# Interface Variants of a Minibinder Against a Uma2 Family Endonuclease

The target is a Uma2 family endonuclease from Actinomycetes.

Target sequence: MTALPDPRRLLTIADFVALPEDDQHRWELQEGVLVMSPSPTPRHNVADGRLFAQLDAQLPSDLVVVPDVDLDLELVPDGEPATVRRPDLVVVRRTEFERVDSDGGILRASGAVLVVEIISPGSRRTDTVTKPSEYAEAGIPHYWIVDTTPPVSLLAFRRTDELGFVDEGETSGTFRTASPCPLTIQVDRLR

Starting binder sequence: MTRRERQRAALTRYLGIDLEQAEEILDEFRRDPGYGYTRATLRQFERYRRVLLEIIAEDAAEAAR

Modelled complex:
């Protein structure tokens, strides 16, 4: 059972964290308003799991990859209408992971180094327009978009001060990068 | 590549954004704030517009030499 919020009341981060868990829906918070993401397809979930495995095998001990969890973007002061996203994967500093593991709450963008979104039906505009703007403003250094339509591709972005995320290239085979750490991703094996 | 060449490539490759398109998005937000666009999106497109105007002004100055 999901309680509907008062349409005249915008939610803060504290309000969002206090909501009852709903394992039937993927809730996000956009400037105080609850929004729901479409359910993932099996192809989306396969790509997600394979990318998780490749990242998990290569990340240094100070970084942790976490699937499908809430991320407070910290775009406004506490007590104001907040934005919380639920990226397909987020790579956070181990200290931020341990803070949440110890103290509760949700992960924060200030501890994140990479966000990954895997395109699904109904999320294209959000993943290509809305979320890149938000993640860049939140200070997240890297953003990847994975498209599982053959040929499977990974579009990598690096945050800049003047332009937000700037495209570093699209790859369909083997993607190599030095940032956030040395990574080699077999993009053609994500489907 | 020069700084300007990198900036122009980034705007074209990333979003295919020229000045007219950036201004159209900003006008859309002005007409219907909030739905479909966020404050972060607005600020990002204002930044794109500013950089595009700088590039245009630099191009005009160089052409006048």
């Amino acid at each position: 059972m999901t309680a509907l919020p008062d349409p005249r009341r915008l939610l803060t981060i504290a309000d969002f964290v206090a909501l009852p868990e709903d394992d039937q829906h993927r809730w996000e918070l956009q400037e105080g308003v609850l929004v729901m993401s479409p359910s993932p397809t099996p192809r989306h979930n396969v790509a997600d799991g394979r990318l998780f495995a490749q990242l998990d095998a290569q990340l240094p001990s100070d970084l942790v990859v976490v699937p499908d969890v809430d991320l407070d973007l910290e775009l406004v002061p506490d007590g104001e209408p907040a934005t919380v996203r639920r990226p397909d994967l987020v790579v956070v500093r181990r200290t931020e992971f341990e803070r949440v593991d110890s103290d509760g709450g949700i992960l924060r963008a200030s501890g994140a180094v990479l966000v990954v979104e895997i395109i699904s039906p109904g999320s294209r505009r959000t993943d290509t327009v809305t979320k890149p703007s938000e993640y860049a403003e939140a200070g997240i250094p890297h953003y990847w978009i994975v498209d599982t339509t053959p040929p499977v591709s990974l579009l990598a972005f690096r945050r800049t001060d003047e332009l937000g995320f700037v495209d570093e290239g699209e790859t369909s085979g083997t993607f190599r990068t030095a940032s956030p750490c040395p990574l080699t991703i077999q993009v053609d094996r994500l489907r | 590549m020069t700084r300007r060449e990198r900036q122009r490539a980034a705007l074209t490759r990333y979003l295919g954004i020229d000045l007219e398109q950036a201004e159209e998005i900003l006008d859309e937000f002005r007409r219907d704030p909030g739905y479909g666009y966020t404050r972060a999106t607005l600020r990002q497109f204002e930044r794109y517009r500013r950089v595009l105007l700088e590039i245009i002004a630099e191009d005009a100055a160089e052409a006048a030499r």

All structures and binding outcomes described here are computed predictions rather than measurements.

## 1. Positions 7 and 51

The first round swaps Q to K at position 7, in the binder's helix 1, and V to W at position 51, in helix 3. The variant ranks worse than the starting design, which remains the parent. In the parent, both residues rest against target L163, and Q7 hydrogen-bonds to target E162. The variant has no reliable pose, so a lost hydrogen bond and crowding by tryptophan are only possible explanations.

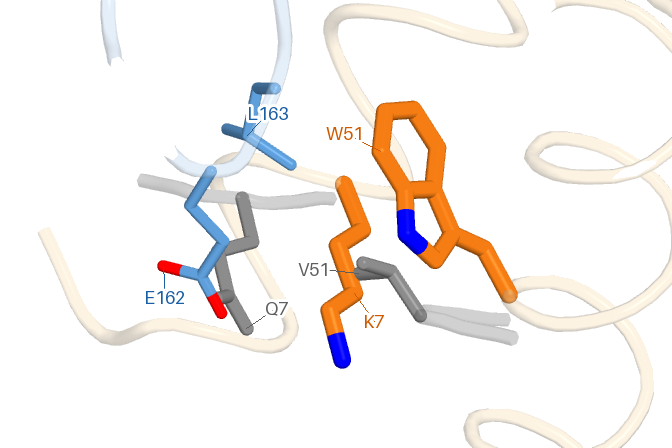
Q to K at position 7 and V to W at position 51 near target E162 and L163, with old side chains gray, new ones orange and target residues blue. Only one of the repeated predictions is pictured each time, with dashes for its possible hydrogen bonds; the text goes by what most predictions agree on, which may be fewer bonds.

## 2. Positions 14, 39 and 45

This round combines Y to N at position 14, R to H at position 39 and F to V at position 45. By the model, the result is less likely to bind. The parent's Y14, in helix 1, lies against target D167, while in helix 3 its R39 forms a salt bridge with target E31 and its F45 meets target V129. Smaller side chains may fall short of these partners, but the variant cannot be placed with confidence.

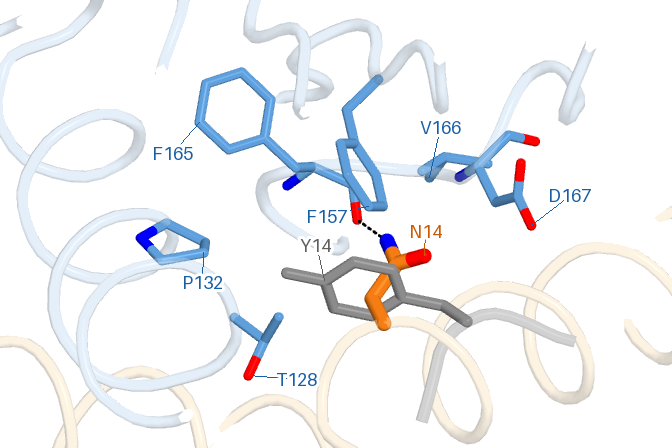
Y to N at position 14, with target residues including F157, V166 and D167.

## 3. Positions 40 and 44

Helix 3 receives A to K at position 40 and Q to K at position 44. The pair is predicted to be damaging. Binder A40 nestles against target S133, E134 and E137, and binder Q44 touches target S133 and hydrogen-bonds to the backbone of target L163. No dependable pose emerges, although lysine may be too large for the first site or a poor substitute for the amide at the second.

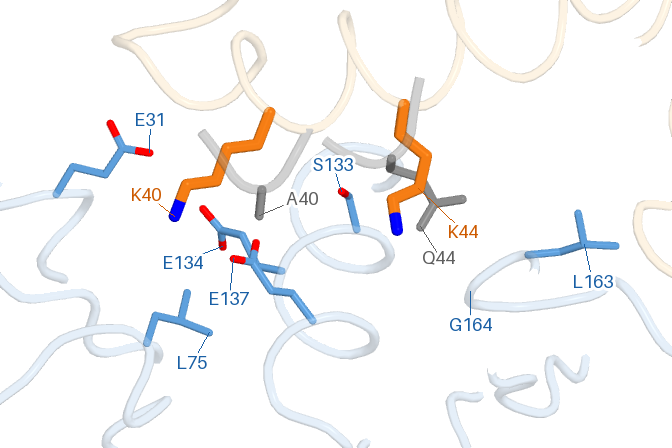
A to K at position 40 and Q to K at position 44, with target residues including S133, E134, E137 and L163.

## 4. Positions 3 and 47

The swaps are R to E at position 3, in helix 1, and R to N at position 47, in helix 3. This variant outperforms the parent in silico and replaces it. Both arginines had contacted target E162, R3 through a salt bridge. Now binder E3 has no stable partner and N47 only grazes that glutamate, which pairs with binder R50 instead and lies near the like charge of binder E54. These contacts do not readily explain the gain.

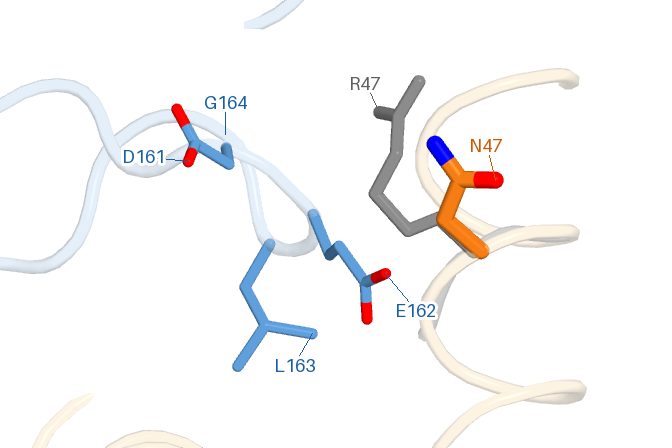
R to N at position 47 beside target D161, E162, L163 and G164.

## 5. Positions 40 and 50

Next come A to I at position 40 and R to D at position 50, both in helix 3. The design ranks far worse and is set aside. It has no trustworthy pose, but the parent suggests two causes. Branched isoleucine may not fit where alanine meets target S133, E134 and E137, and aspartate could turn the salt bridge with target E162 into a repulsion.

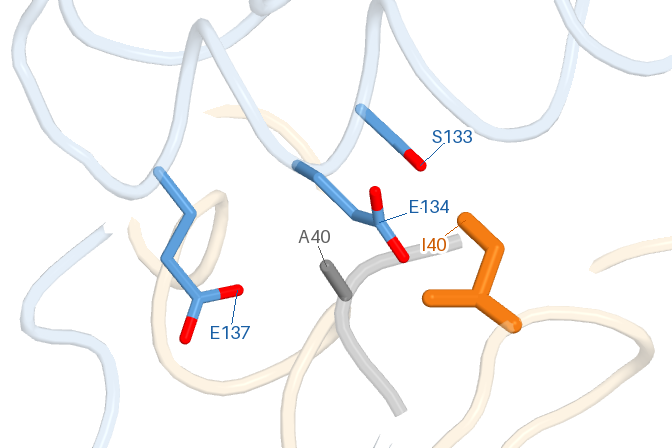
A to I at position 40, laid onto the parent's pose, with target S133, E134 and E137.

## 6. Positions 9, 10 and 58

This round makes A to R at position 9 and A to T at position 10, in helix 1, with E to D at position 58, in helix 3. The combination is predicted to be advantageous and becomes the parent.

Where A9 had no lasting contact, binder R9 forms a salt bridge with target D167. Binder T10 keeps alanine's contact with target V166, reaches target L163 and hydrogen-bonds to target D167, including its backbone. Threonine, with both a methyl and a hydroxyl group, plausibly suits this partly nonpolar strand. The pose also shifts, pairing binder E3 with target R158 and bringing binder R6 against target V166 and near the like-charged R158. Position 58 stays off the interface, so the helix 1 swaps are the likelier contributors, though neither is isolated.

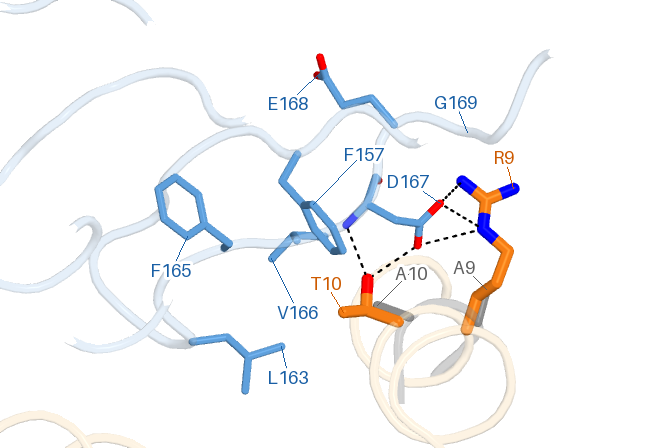
A to T at position 10 and A to R at position 9, with the old binder laid onto the new pose, near target L163, V166 and D167.

## 7. Position 47

A single swap, N to R at position 47, restores the starting residue in helix 3. The model finds this design more likely to bind, and it is carried forward. Asparagine only brushed target E162 and L163, whereas arginine lies against the leucine, probably helped by its longer aliphatic stem. The gain in round 4 may therefore have come from position 3, although the pose has since moved.

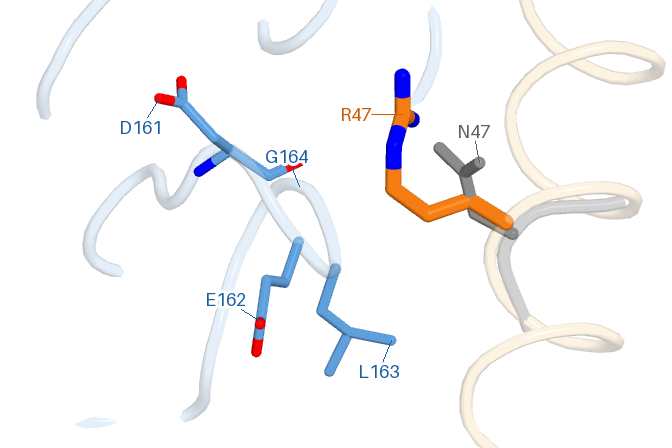
N to R at position 47 beside target D161, E162, L163 and G164.

## 8. Positions 3, 39 and 44

The parent receives E to M at position 3, R to E at position 39 and Q to R at position 44. The variant underperforms badly in silico and has no credible pose. In the parent, E3 pairs with target R158, R39 rests on target E31, and Q44 bonds to the backbone of target L163. Placing an acid beside target E31 or losing the glutamine amide could each be costly.

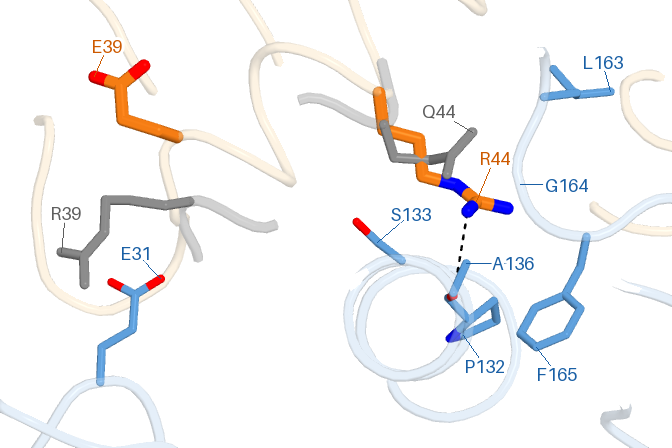
Q to R at position 44 and R to E at position 39, with target residues including E31, S133 and L163.

## 9. Position 7

Helix 1 takes one swap, Q to E at position 7. It is predicted to be severely damaging. Glutamine hydrogen-bonds to target E162 and leans on target L163, while glutamate holds neither contact. The two have nearly the same shape, so the likely cause is the exchange of a hydrogen-bond donor for a negative charge beside an acidic loop. Together with round 1, this suggests a preference for the neutral amide.

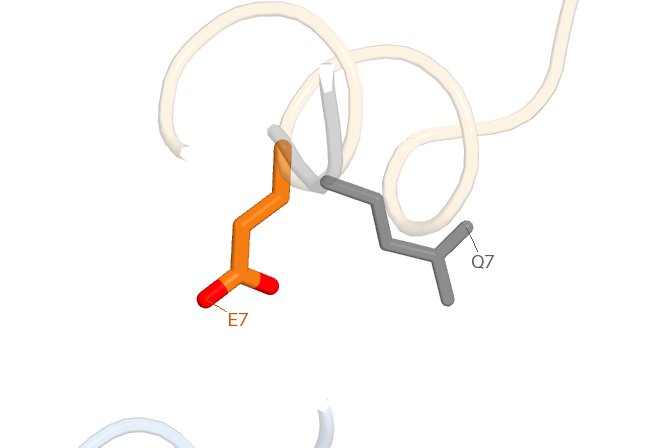
Q to E at position 7, with the old binder laid onto the new pose and no target residue close enough to draw.

## 10. Positions 3, 9 and 41

Here the swaps are E to V at position 3, R to H at position 9 and T to N at position 41. The variant ranks worse than the parent. Binder V3 loses the salt bridge to target R158, and H9 trades the salt bridge to target D167 for a hydrogen bond. In helix 3, where T41 only skimmed the surface, N41 hydrogen-bonds to target S133 and the backbone of target T130. New hydrogen bonds evidently do not guarantee a better design.

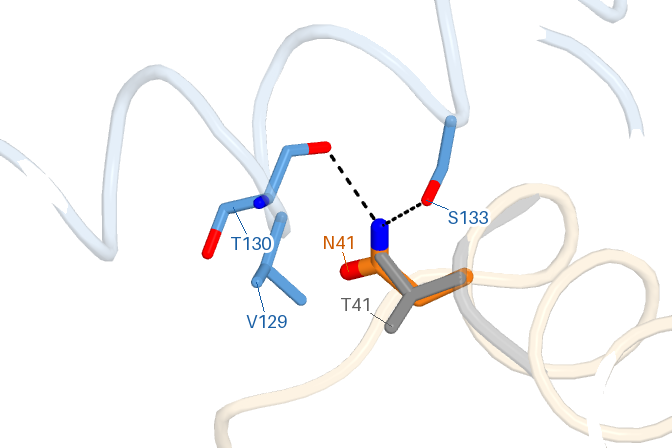
T to N at position 41 beside target V129, T130 and S133.

## 11. Position 3

This round makes E to V at position 3 alone. The swap is predicted to be tolerated, ranking about level with the parent, which is retained. The salt bridge to target R158 again disappears and so seems dispensable. By inference, the loss in round 10 arises at binder position 9, position 41 or both.

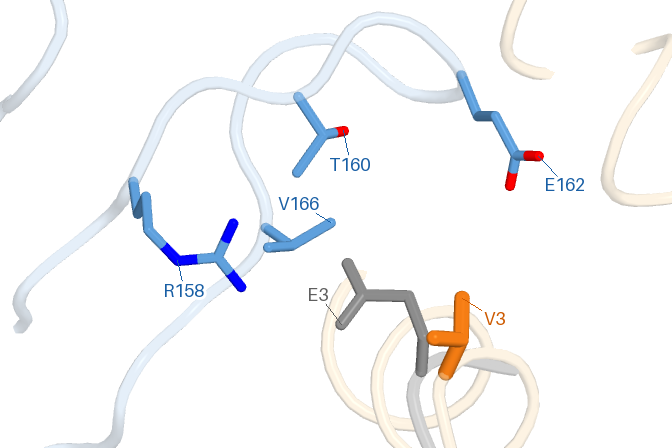
E to V at position 3, with target R158, T160, E162 and V166.

## 12. Positions 10 and 41

The next pair is T to K at position 10 and T to I at position 41. By the model, this design is far less likely to bind, and its placement is uncertain. The parent's T10 fits against target L163, V166 and D167 and bonds to the aspartate's backbone, while its T41 is peripheral. A long lysine in that close-fitting site is the more obvious suspect, but isoleucine cannot be excluded.

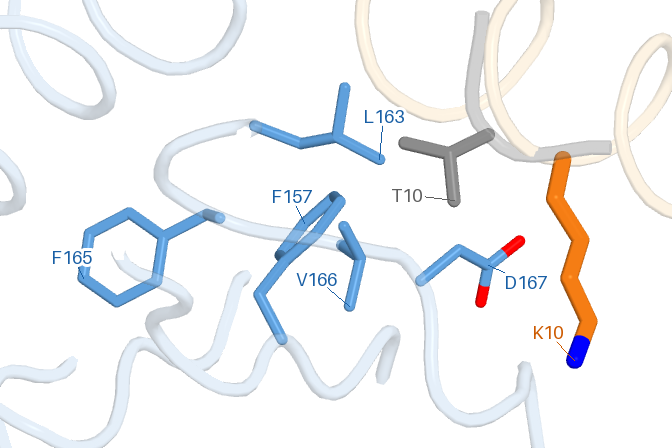
T to K at position 10, with target residues including L163, V166 and D167.

## 13. Position 45

In helix 3, the sole swap is F to L at position 45. The variant ranks far worse. Phenylalanine contacts target V129, whereas leucine finds no steady partner. Elsewhere, binder R6 leaves target V166, and binder R9, R13 and Y14 gain contacts with target D167, E170 and F157, respectively, without making up the loss. Hydrophobicity alone seems insufficient here, and the ring's reach or shape probably matters, consistent with the valine variant in round 2.

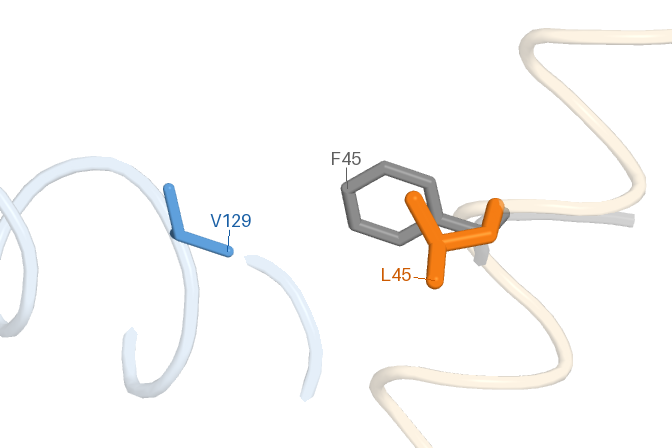
F to L at position 45 beside target V129.

## 14. Positions 14 and 44

This variant carries Y to K at position 14 and Q to N at position 44. It underperforms the parent in silico. Binder K14 retains tyrosine's contacts with target L155 and D167 and forms a salt bridge with target E170. Binder N44 hydrogen-bonds to target S133 but no longer reaches the backbone of target L163. Meanwhile, binder R39 pairs with target E31, and binder E54 approaches the like-charged target E162. The missing ring or the shorter amide may outweigh the new salt bridges.

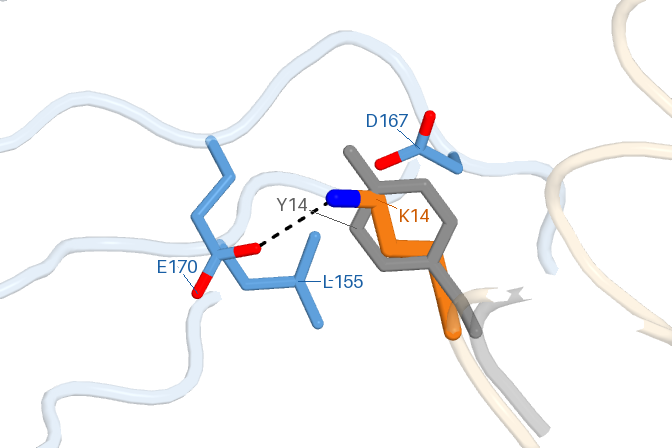
Y to K at position 14, with target L155, D167 and E170.

## 15. Positions 40 and 43

Helix 3 now takes A to E at position 40 and R to A at position 43. These swaps are predicted to be damaging. Binder E40 keeps alanine's neighbors and reaches target L75, but brings negative charge close to target E31 and E134. Binder A43 gives up the salt bridge to target E137, which binder R47 takes over, and binder E54 again nears target E162. Making the binder more negative against this acidic patch is a plausible cause.

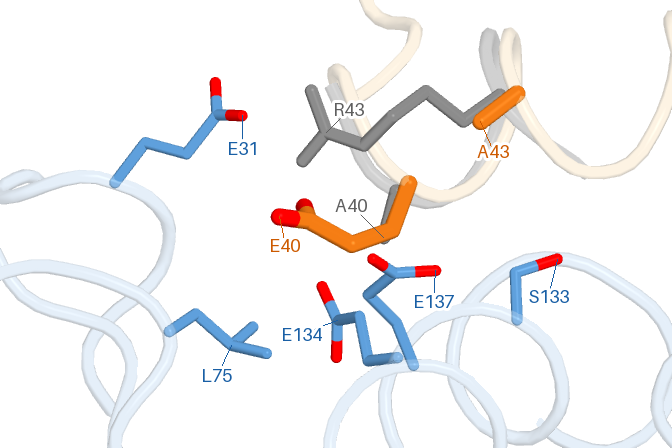
A to E at position 40 and R to A at position 43, with target E31, L75, S133, E134 and E137.

## 16. Positions 43 and 58

The swaps are R to K at position 43 and D to E at position 58, both in helix 3. The variant ranks better, and both are kept. Binder K43 preserves the salt bridge to target E137, and binder R47 joins it. Binder V51 gains contact with target E162, although binder E54 also lies near that acid. Position 58 still has no stable contact. The slimmer lysine may let both basic residues share one partner, but its effect is not isolated.

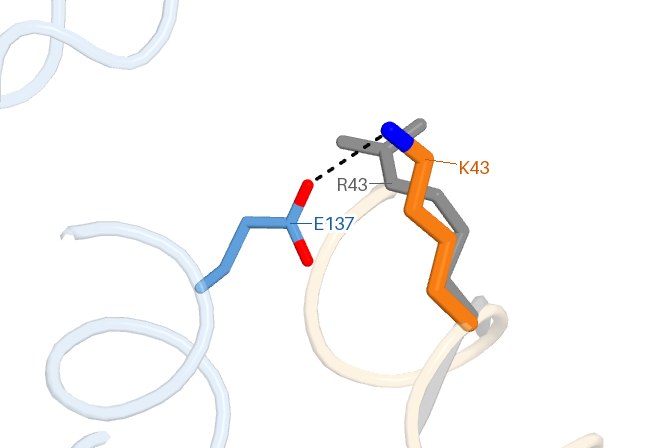
R to K at position 43 beside target E137.

## The resulting design and the target's preferences

The design from round 16 is the best of the series and ranks far better than the start, with a confidently predicted interface. It differs from the start by R to E at position 3, A to R at position 9, A to T at position 10 and R to K at position 43.

Final binder sequence: MTERERQRRTLTRYLGIDLEQAEEILDEFRRDPGYGYTRATLKQFERYRRVLLEIIAEDAAEAAR

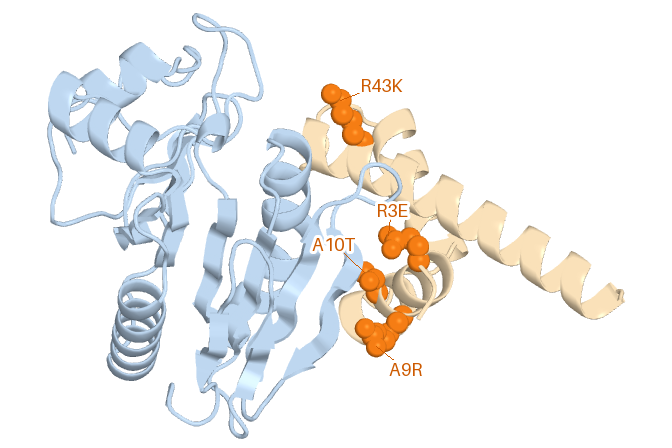
The whole final complex, with the target pale blue, the binder pale orange and side chains that differ from the start as orange spheres.

The predictions most clearly favor three binder residues tested singly: an amide, Q7, beside target E162; an aromatic ring, F45, on target V129; and a long side chain, R47, against target L163. Binder L11, Y48 and V51 also surround that leucine.

On the less direct evidence of combined swaps, they favor basic R9, small polar T10 and aromatic Y14 along the target strand bearing D167. In helix 3, they favor a small A40, a Q44 long enough to reach the target backbone, and basic residues at positions 39 and 43 facing target E31 and E137. Position 3 accepts either glutamate or valine. The changes to avoid, by the model, are added negative charge facing the target's glutamates, bulk at positions 10 and 40, and smaller side chains at positions 44 and 45.